# Mutations in a minibinder against a DUF211 domain-containing protein

The target was a DUF211 domain-containing protein from Candidatus Nanohaloarchaeota archaeon SVXNc.

Target sequence: MSKLRRVVLDVLKPHDPEILEFAQKTSELEGVKGTNTTLVENEKDVEKIKITVEGDGFSFEKVKETVENLGGSIHGIDQAICGERLVEEVSTPQD

Starting minibinder: SSLLEKVREILEDFDLSEERKAEVMRIAEEQAGKIANAPKKEIGALKQEALRVFAEELRDNEKLSDRIHMAIHTAYMRWKKAGGKNAEKYFIQ

The two are predicted to dock like this:
Amino acid sequence: MSKLRRVVLDVLKPHDPEILEFAQKTSELEGVKGTNTTLVENEKDVEKIKITVEGDGFSFEKVKETVENLGGSIHGIDQAICGERLVEEVSTPQD
Amino acid sequence: SSLLEKVREILEDFDLSEERKAEVMRIAEEQAGKIANAPKKEIGALKQEALRVFAEELRDNEKLSDRIHMAIHTAYMRWKKAGGKNAEKYFIQ
């Protein structure tokens, strides 16, 4: 089974807990080397955040569980990278 | 407060016709009813179905859709944290 190296998640969350706790709790998961959480939009009762998780073979299900236990809901997955190395998106002449 | 009560509150924050508010409430009542009457093991899947229903119904109003999405998820998490019991309390009552 190929290793999950990165996921980029669109997440809806309540105002509490703060985005810091999302970053801390996901970064503590086995196989995760780091997490970035970025506030995208702040609305009444809802914050839209982007969570980027990078690592060396982590469980998506554990990431999802962690996000949900903090009160967040994964609204979408914008990127996933699997395999022996990170393969970044590349520009093409038509980009 | 229950999901249905929260949806009523959310709808008052948007400039919607009374007809549109009633339509959204009818859908919320239908989805909440399905969840409240379902076996515990099926509620997670029904929650996901409810999220899809509202994402489609409210595709022309992303802010309303996001508010209702969060309301559904919060009711589900409150129910789950309470031991997965008394779904009617969290979704309807």

All structures and binding outcomes described here were predicted by computation, and none was measured in an assay.

## Helix 4 of the binder and its flanking contacts

The first variant changed the binder's methionine 70 to leucine and histidine 73 to asparagine, and predicted affinity fell. Leu70 kept the methionine's contacts with target Lys13 and Val46 but traded Leu12 for Pro14. His73 had rested against target Glu68, Gly72 and Ser73 and hydrogen-bonded to the Gly72 backbone, whereas Asn73 reached only Ser73, with a new hydrogen bond. That smaller footprint may have been the cost. The starting design remained the parent.

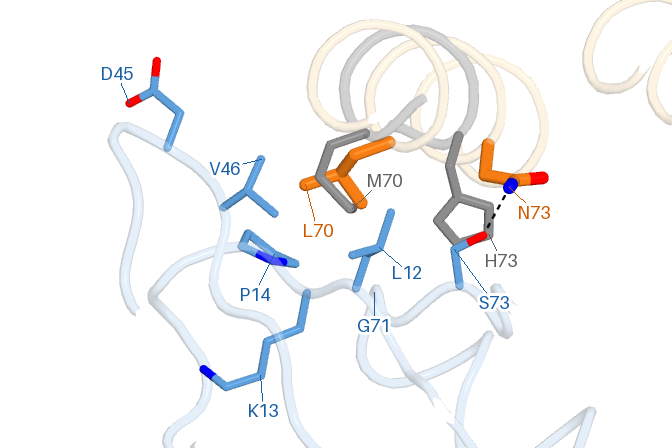
Methionine 70 to leucine and histidine 73 to asparagine near target Pro14, Val46 and Ser73, with old side chains gray, new ones orange and target residues blue. These views use one predicted model apiece and draw its polar contacts as dashes; a bond that most other predictions lack is treated as absent in the text.

Mutating aspartate 66 to alanine and arginine 67 to leucine was predicted to destabilize the complex severely. No reliable binding mode emerged. In the parent, Asp66 formed a salt bridge with target Lys48, while Arg67 formed one with target Asp45 and hydrogen-bonded to the Lys44 backbone. Neither nonpolar replacement could supply such interactions.

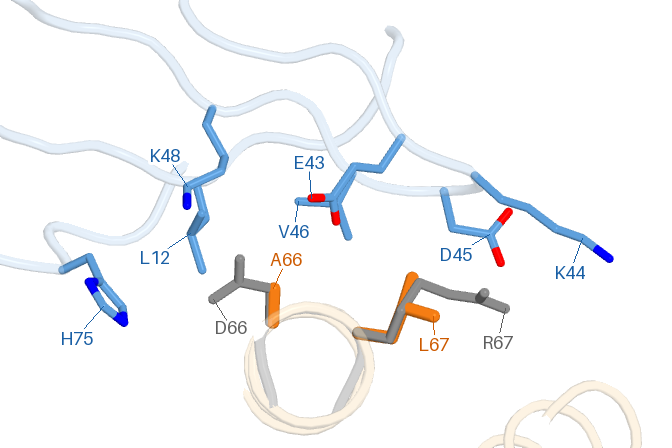
Aspartate 66 to alanine and arginine 67 to leucine, overlaid on the parent's pose near target Lys44, Asp45 and Lys48.

With lysine 6 changed to valine and methionine 77 to phenylalanine, predicted affinity dropped. Lys6, on the binder's helix 1, had paired with target Asp45, but valine made no lasting contact. Phe77 leaned on target Glu68, which the methionine had only grazed, and this apparently did not make up for the lost salt bridge.

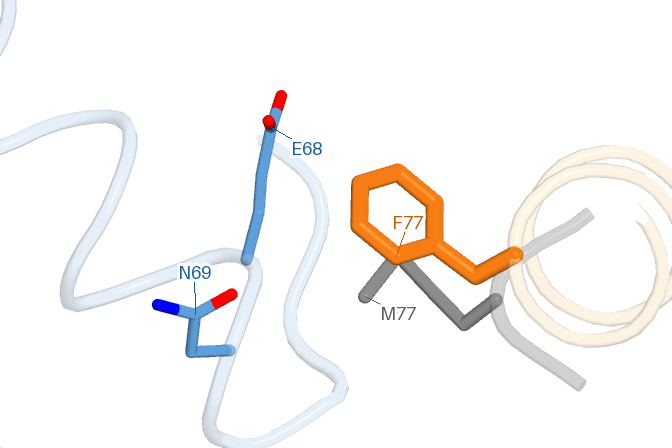
Methionine 77 to phenylalanine beside target Glu68 and Asn69.

A variant combining lysine 47 to arginine with aspartate 66 to glutamate also lowered predicted affinity. Position 47, on helix 3, stayed marginal to the interface. Glu66 preserved the contacts with target Leu12 and Lys48 and no longer lay near the like-charged Glu43, which gained a salt bridge with binder Lys63. These seemingly favorable changes did not explain the decline.

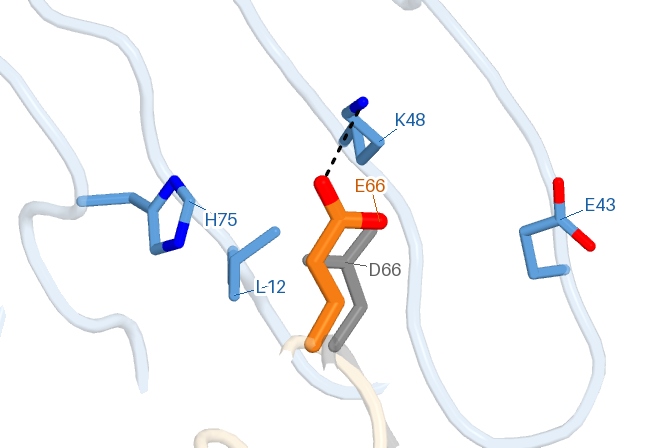
Aspartate 66 to glutamate among target Leu12, Glu43, Lys48 and His75.

Pairing aspartate 66 to glutamate with methionine 70 to tyrosine caused a steep fall in predicted affinity. Tyr70 touched the same target residues as the methionine, and Glu66 kept its bridge to target Lys48 but approached the acidic Glu41. Binder Arg67 lost its backbone hydrogen bond and its packing at the target's Lys44–Asp45 loop, suggesting that the larger side chains had shifted the helix.

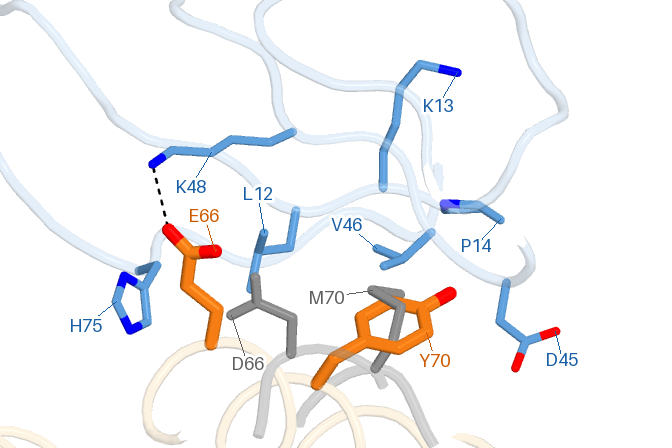
Aspartate 66 to glutamate and methionine 70 to tyrosine near target Leu12, Val46 and Lys48.

Methionine 70 to arginine, together with methionine 77 to phenylalanine, was predicted to destabilize the complex greatly. The binder could not be placed with confidence. Because Phe77 had appeared earlier in a complex that held together, Arg70 was the likelier cause: it would put a positive charge beside target Lys13 and the hydrophobic Leu12 and Val46.

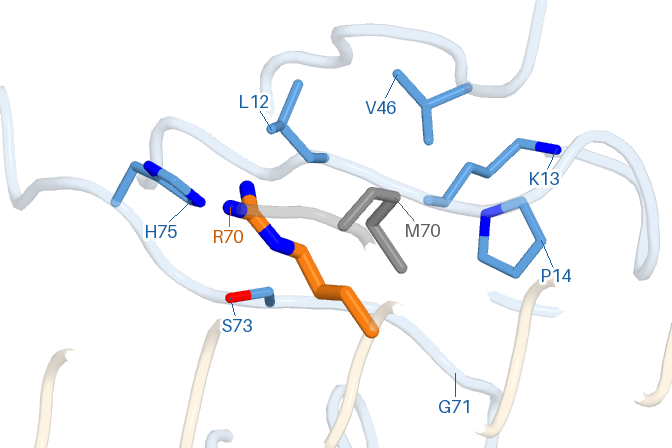
Methionine 70 to arginine near target Leu12, Lys13 and Val46.

## The binder's contacts around target Asp45, Lys48 and Gly72

Predicted affinity fell sharply when aspartate 66 was changed to phenylalanine and arginine 67 to isoleucine. The binding mode was again uncertain. Larger hydrophobic residues thus fared no better than alanine and leucine, probably because they too left target Lys44, Asp45 and Lys48 without these polar partners.

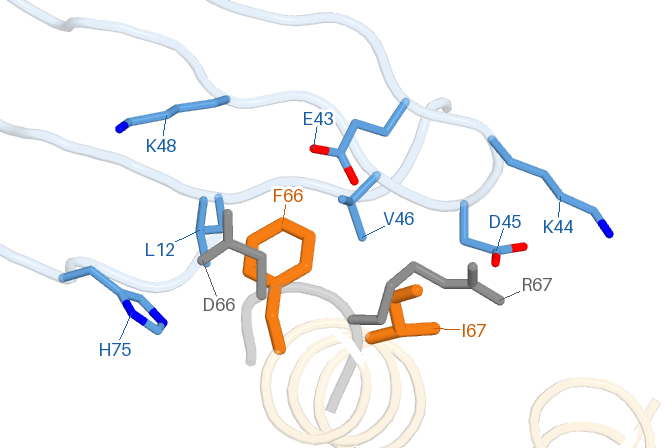
Aspartate 66 to phenylalanine and arginine 67 to isoleucine facing target Lys44, Asp45 and Lys48.

The next variant, arginine 67 to tryptophan with methionine 77 to aspartate, showed a large loss of predicted affinity. It yielded no dependable pose. Tryptophan could not replace the arginine's salt bridge to target Asp45, and Asp77 would bring a negative charge toward target Glu68. Either mutation could have contributed.

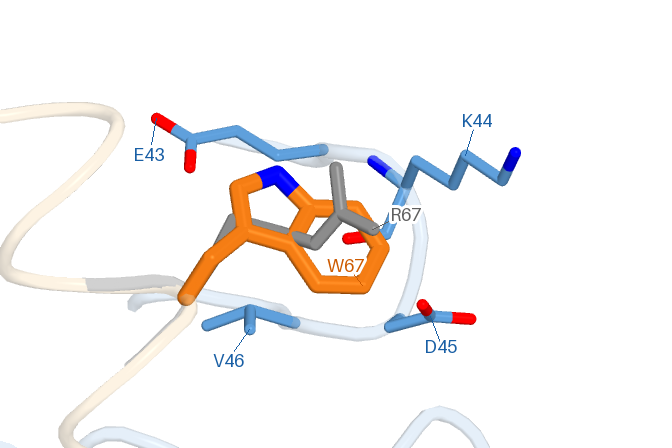
Arginine 67 to tryptophan, superimposed on the parent's pose beside target Lys44, Asp45 and Val46.

Changing lysine 6 to arginine and histidine 73 to tyrosine was predicted to destabilize the complex. Arg6 retained the salt bridge to target Asp45, and Tyr73 reproduced the histidine's contacts with target Glu68, Gly72 and Ser73, including the backbone hydrogen bond. The contacts offered no clear reason for the loss.

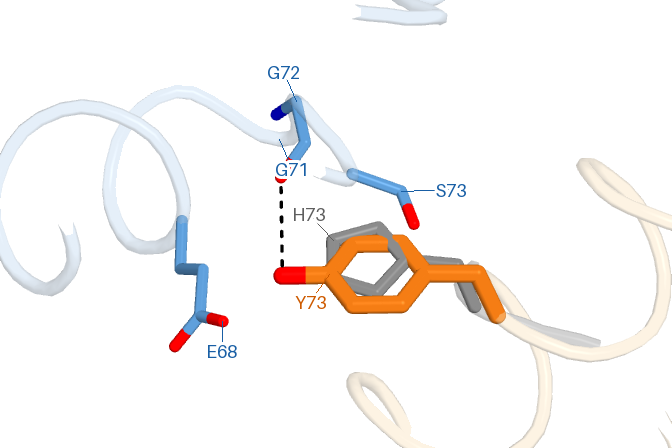
Histidine 73 to tyrosine against target Glu68, Gly71, Gly72 and Ser73.

Aspartate 66 to glutamine, combined with lysine 81 to leucine, lowered predicted affinity drastically. No well-defined complex was obtained. Glutamine removed the charge that had paired with target Lys48 and lengthened the side chain next to Leu12. Leucine removed a charged group near the end of helix 4, where Lys81 had brushed target Asn69. The two effects could not be separated.

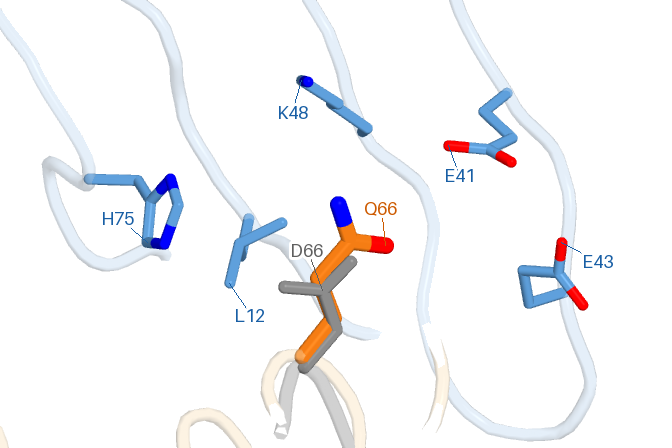
Aspartate 66 to glutamine near target Leu12, Glu43 and Lys48.

When methionine 70 to tryptophan accompanied lysine 81 to leucine, the complex was predicted to be far less stable. Its geometry was unresolved. An indole ring may have been too bulky for the methionine's place against target Leu12, Lys13 and Val46, although Leu81, shared with the preceding variant, was also a possible cause.

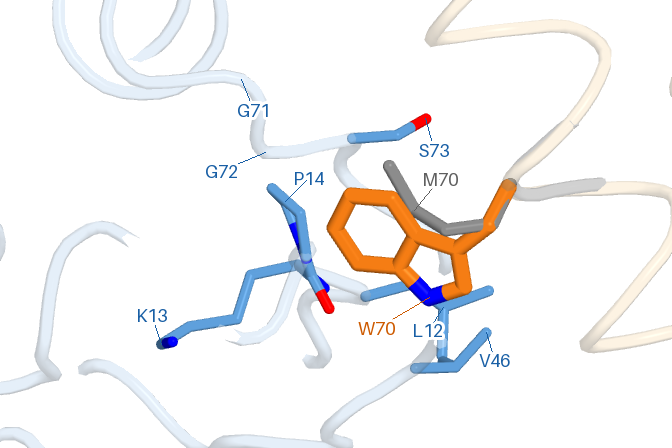
Methionine 70 to tryptophan, laid over the parent's pose near target Leu12, Lys13, Pro14 and Val46.

## Helices 1 and 2 of the binder, with accompanying sites on helix 4

Mutation of aspartate 13 to alanine and lysine 63 to leucine reduced predicted affinity greatly. Binder Asp13 had formed a salt bridge with target Lys44, which alanine did not reach. Leu63 settled against target Glu43, which the lysine had scarcely met. Binder Lys6 also lost its bridge to target Asp45, and Arg67 its hydrogen bond to the Lys44 backbone, suggesting that the contacts around this loop supported one another.

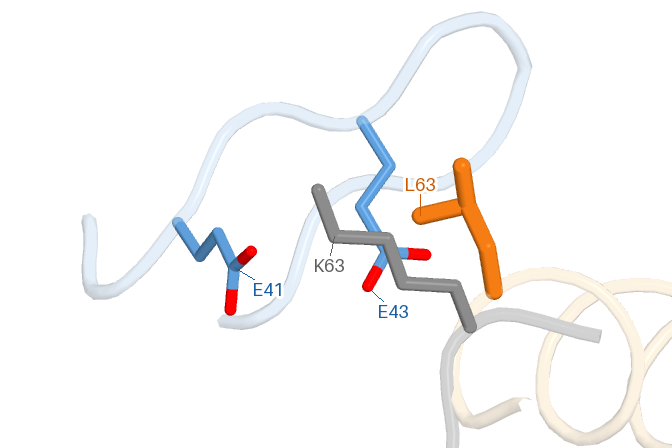
Lysine 63 to leucine beside target Glu41 and Glu43.

Lysine 6 to histidine with histidine 73 to tyrosine was predicted to destabilize the complex strongly. Tyr73 added a hydrogen bond to the target's Glu68 backbone and a contact with Gly71, but His6 lost hold of target Asp45. This variant differed from the milder Arg6–Tyr73 variant only at position 6, which pointed to the value of a long, positively charged side chain there.

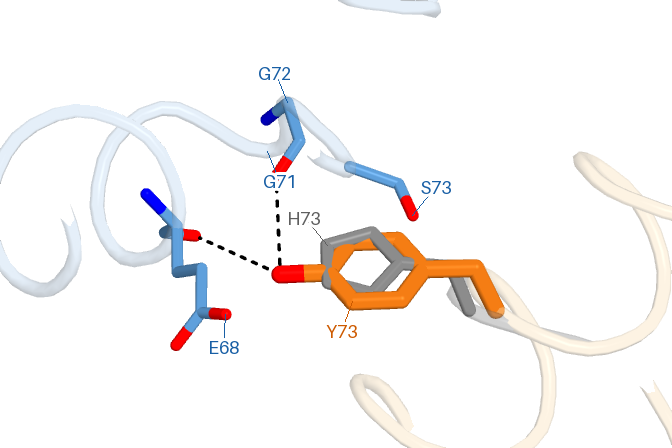
Histidine 73 to tyrosine alongside target Glu68, Gly71, Gly72 and Ser73.

Valine 24 to isoleucine and glutamate 29 to arginine left predicted affinity essentially unchanged. Both positions lay on helix 2 and had no persistent contact with the target before or after mutation. Binder Met70 picked up a contact with target Pro14, and the starting design remained the parent.

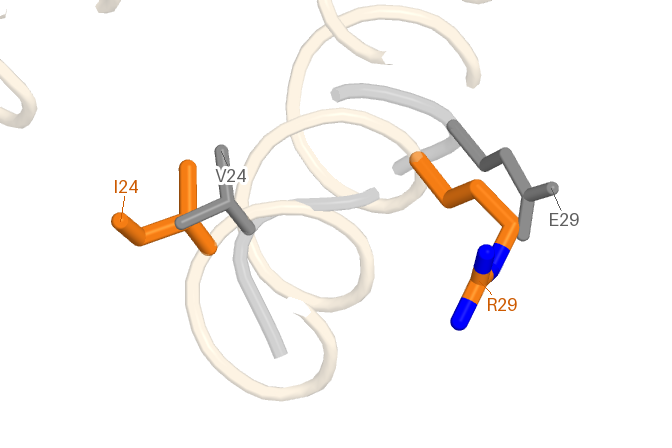
Valine 24 to isoleucine and glutamate 29 to arginine, with no target residue near enough to be shown.

## Helices 3 and 4 of the binder along the target's strands

With aspartate 66 changed to asparagine and methionine 70 to leucine, predicted affinity rose. Asn66 stayed against target Leu12 and gave up the Lys48 salt bridge, but also shed the like-charge pairing with Glu43. Leu70 contacted target Lys13, Pro14 and Val46. Binder Arg67 now reached target Val46, and Lys81 hydrogen-bonded to the target's Asn69 backbone.

Those gains had also appeared with Leu70 in the first variant, so they probably followed from the leucine, though neither mutation was tested alone. The bridge from position 66 was evidently dispensable in this setting. This variant became the parent.

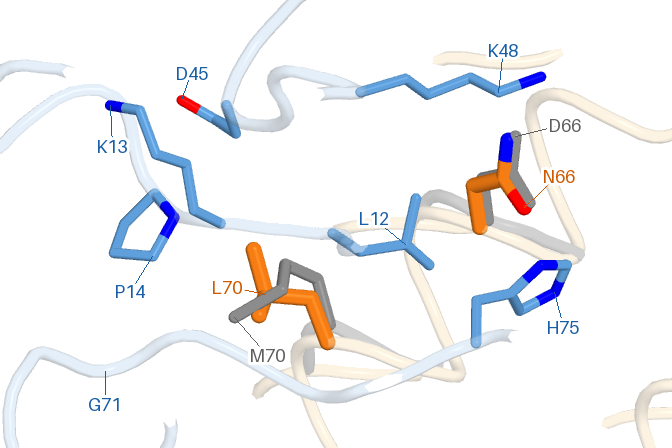
Methionine 70 to leucine and aspartate 66 to asparagine near target Leu12, Pro14, Lys48 and His75.

Introducing glutamate 62 to phenylalanine and arginine 67 to glutamate into that parent was predicted to destabilize the complex severely. No credible pose was found. Phe62 removed the remaining salt bridge to target Lys48, and Glu67 put a negative charge where arginine had paired with target Asp45, probably turning attraction into repulsion. Neither mutation was kept.

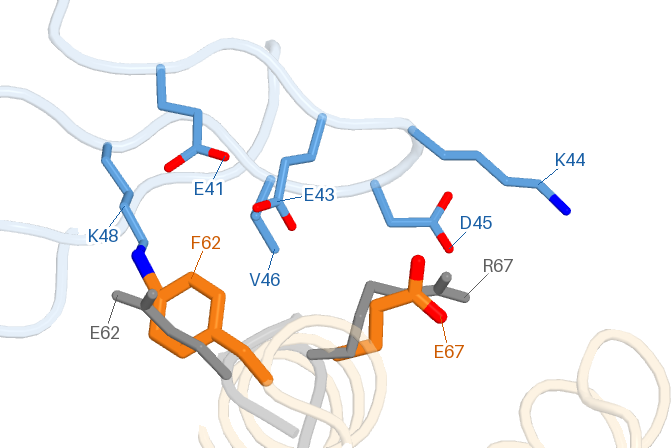
Arginine 67 to glutamate and glutamate 62 to phenylalanine near target Glu43, Asp45 and Lys48.

Glutamate 5 to glutamine with methionine 77 to leucine raised predicted affinity. Position 5 made no stable target contact in either form. Met77 had lain against target Glu68, whereas Leu77 rested on Asn69, and binder His73 gained a hydrogen bond to the target's Glu68 backbone and a contact with Gly71. Leucine may have seated this end of the helix better, although removing the charge at position 5 could also have helped. Both mutations were carried forward.

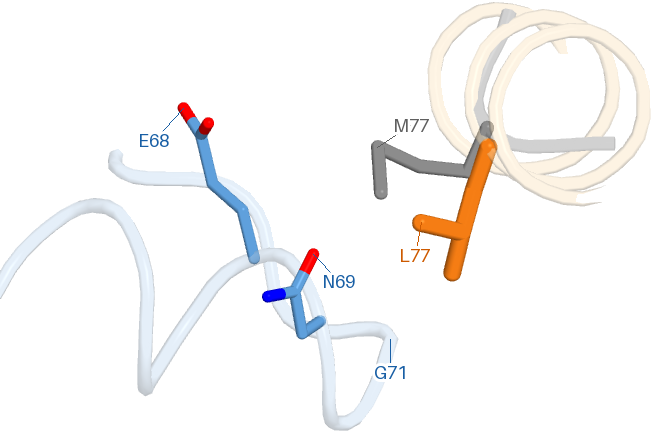
Methionine 77 to leucine beside target Glu68, Asn69 and Gly71.

Changing alanine 50 to serine and leucine 51 to isoleucine was predicted to stabilize the complex further. Both sat on helix 3, where Ser50 stayed clear of the target and Ile51 only skimmed its Ser73. On helix 4, Asn66 gained a hydrogen bond to target His75, and His69 settled against target Ser73. The benefit was therefore probably indirect, through the positioning of helix 4. Both mutations were retained.

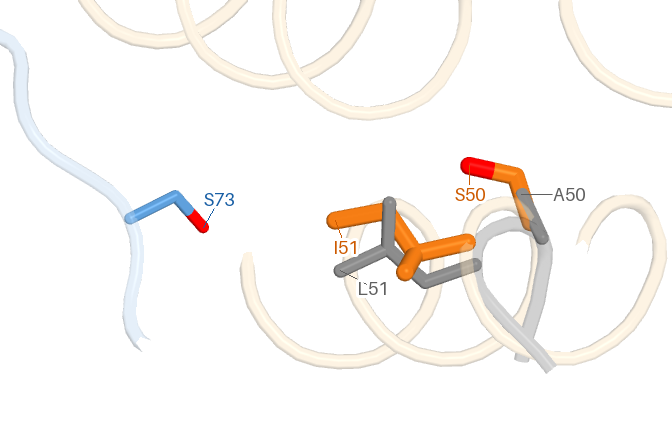
Leucine 51 to isoleucine and alanine 50 to serine, with target Ser73.

## The resulting design

This last variant was the best overall, with a confidently modelled interface and a predicted affinity far above that of the starting design. It carried Gln5, Ser50, Ile51, Asn66, Leu70 and Leu77.

Final sequence: SSLLQKVREILEDFDLSEERKAEVMRIAEEQAGKIANAPKKEIGALKQESIRVFAEELRDNEKLSNRIHLAIHTAYLRWKKAGGKNAEKYFIQ

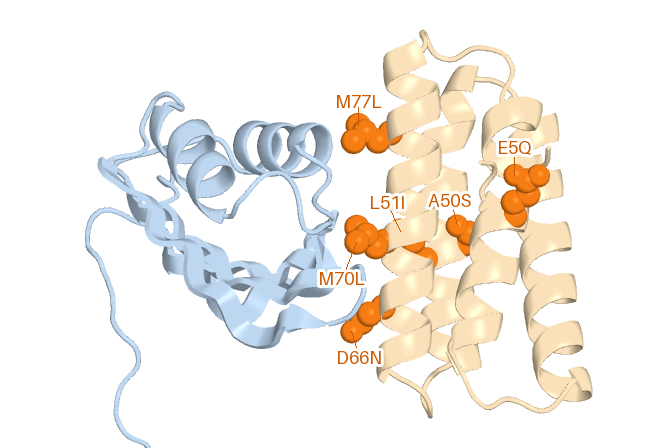
The final complex, with the target pale blue, the binder pale orange and the side chains that differ from the start shown as orange spheres.

## What the predictions favor for this target

The predictions favored an interface carried by the binder's helix 4, with charged support from helix 1. The target's Lys44–Asp45 loop was best served by binder Lys6 and Arg67 pairing with Asp45, and binder Asp13 pairing with Lys44. Binder Glu62 supplied the partner for target Lys48. Every variant that removed one of these charges had lower predicted affinity, although each also carried a second mutation.

At the center, the favored binder residues were a short, neutral, polar Asn66 by target Leu12 and His75, and a medium-sized aliphatic Leu70 against target Lys13, Pro14 and Val46. Between them, binder His69, which was never varied, lay on target Leu12, Ser73 and His75. Farther along, the predictions favored His73 for hydrogen bonds to the target's Glu68 and Gly72 backbone, with Leu77 and Lys81 meeting target Asn69.

The combinations tested argued against nonpolar or longer side chains at binder position 66, hydrophobic or acidic ones at 67, and aromatic or positively charged ones at 70. They also gave no support to replacing His73, or to putting leucine at 81.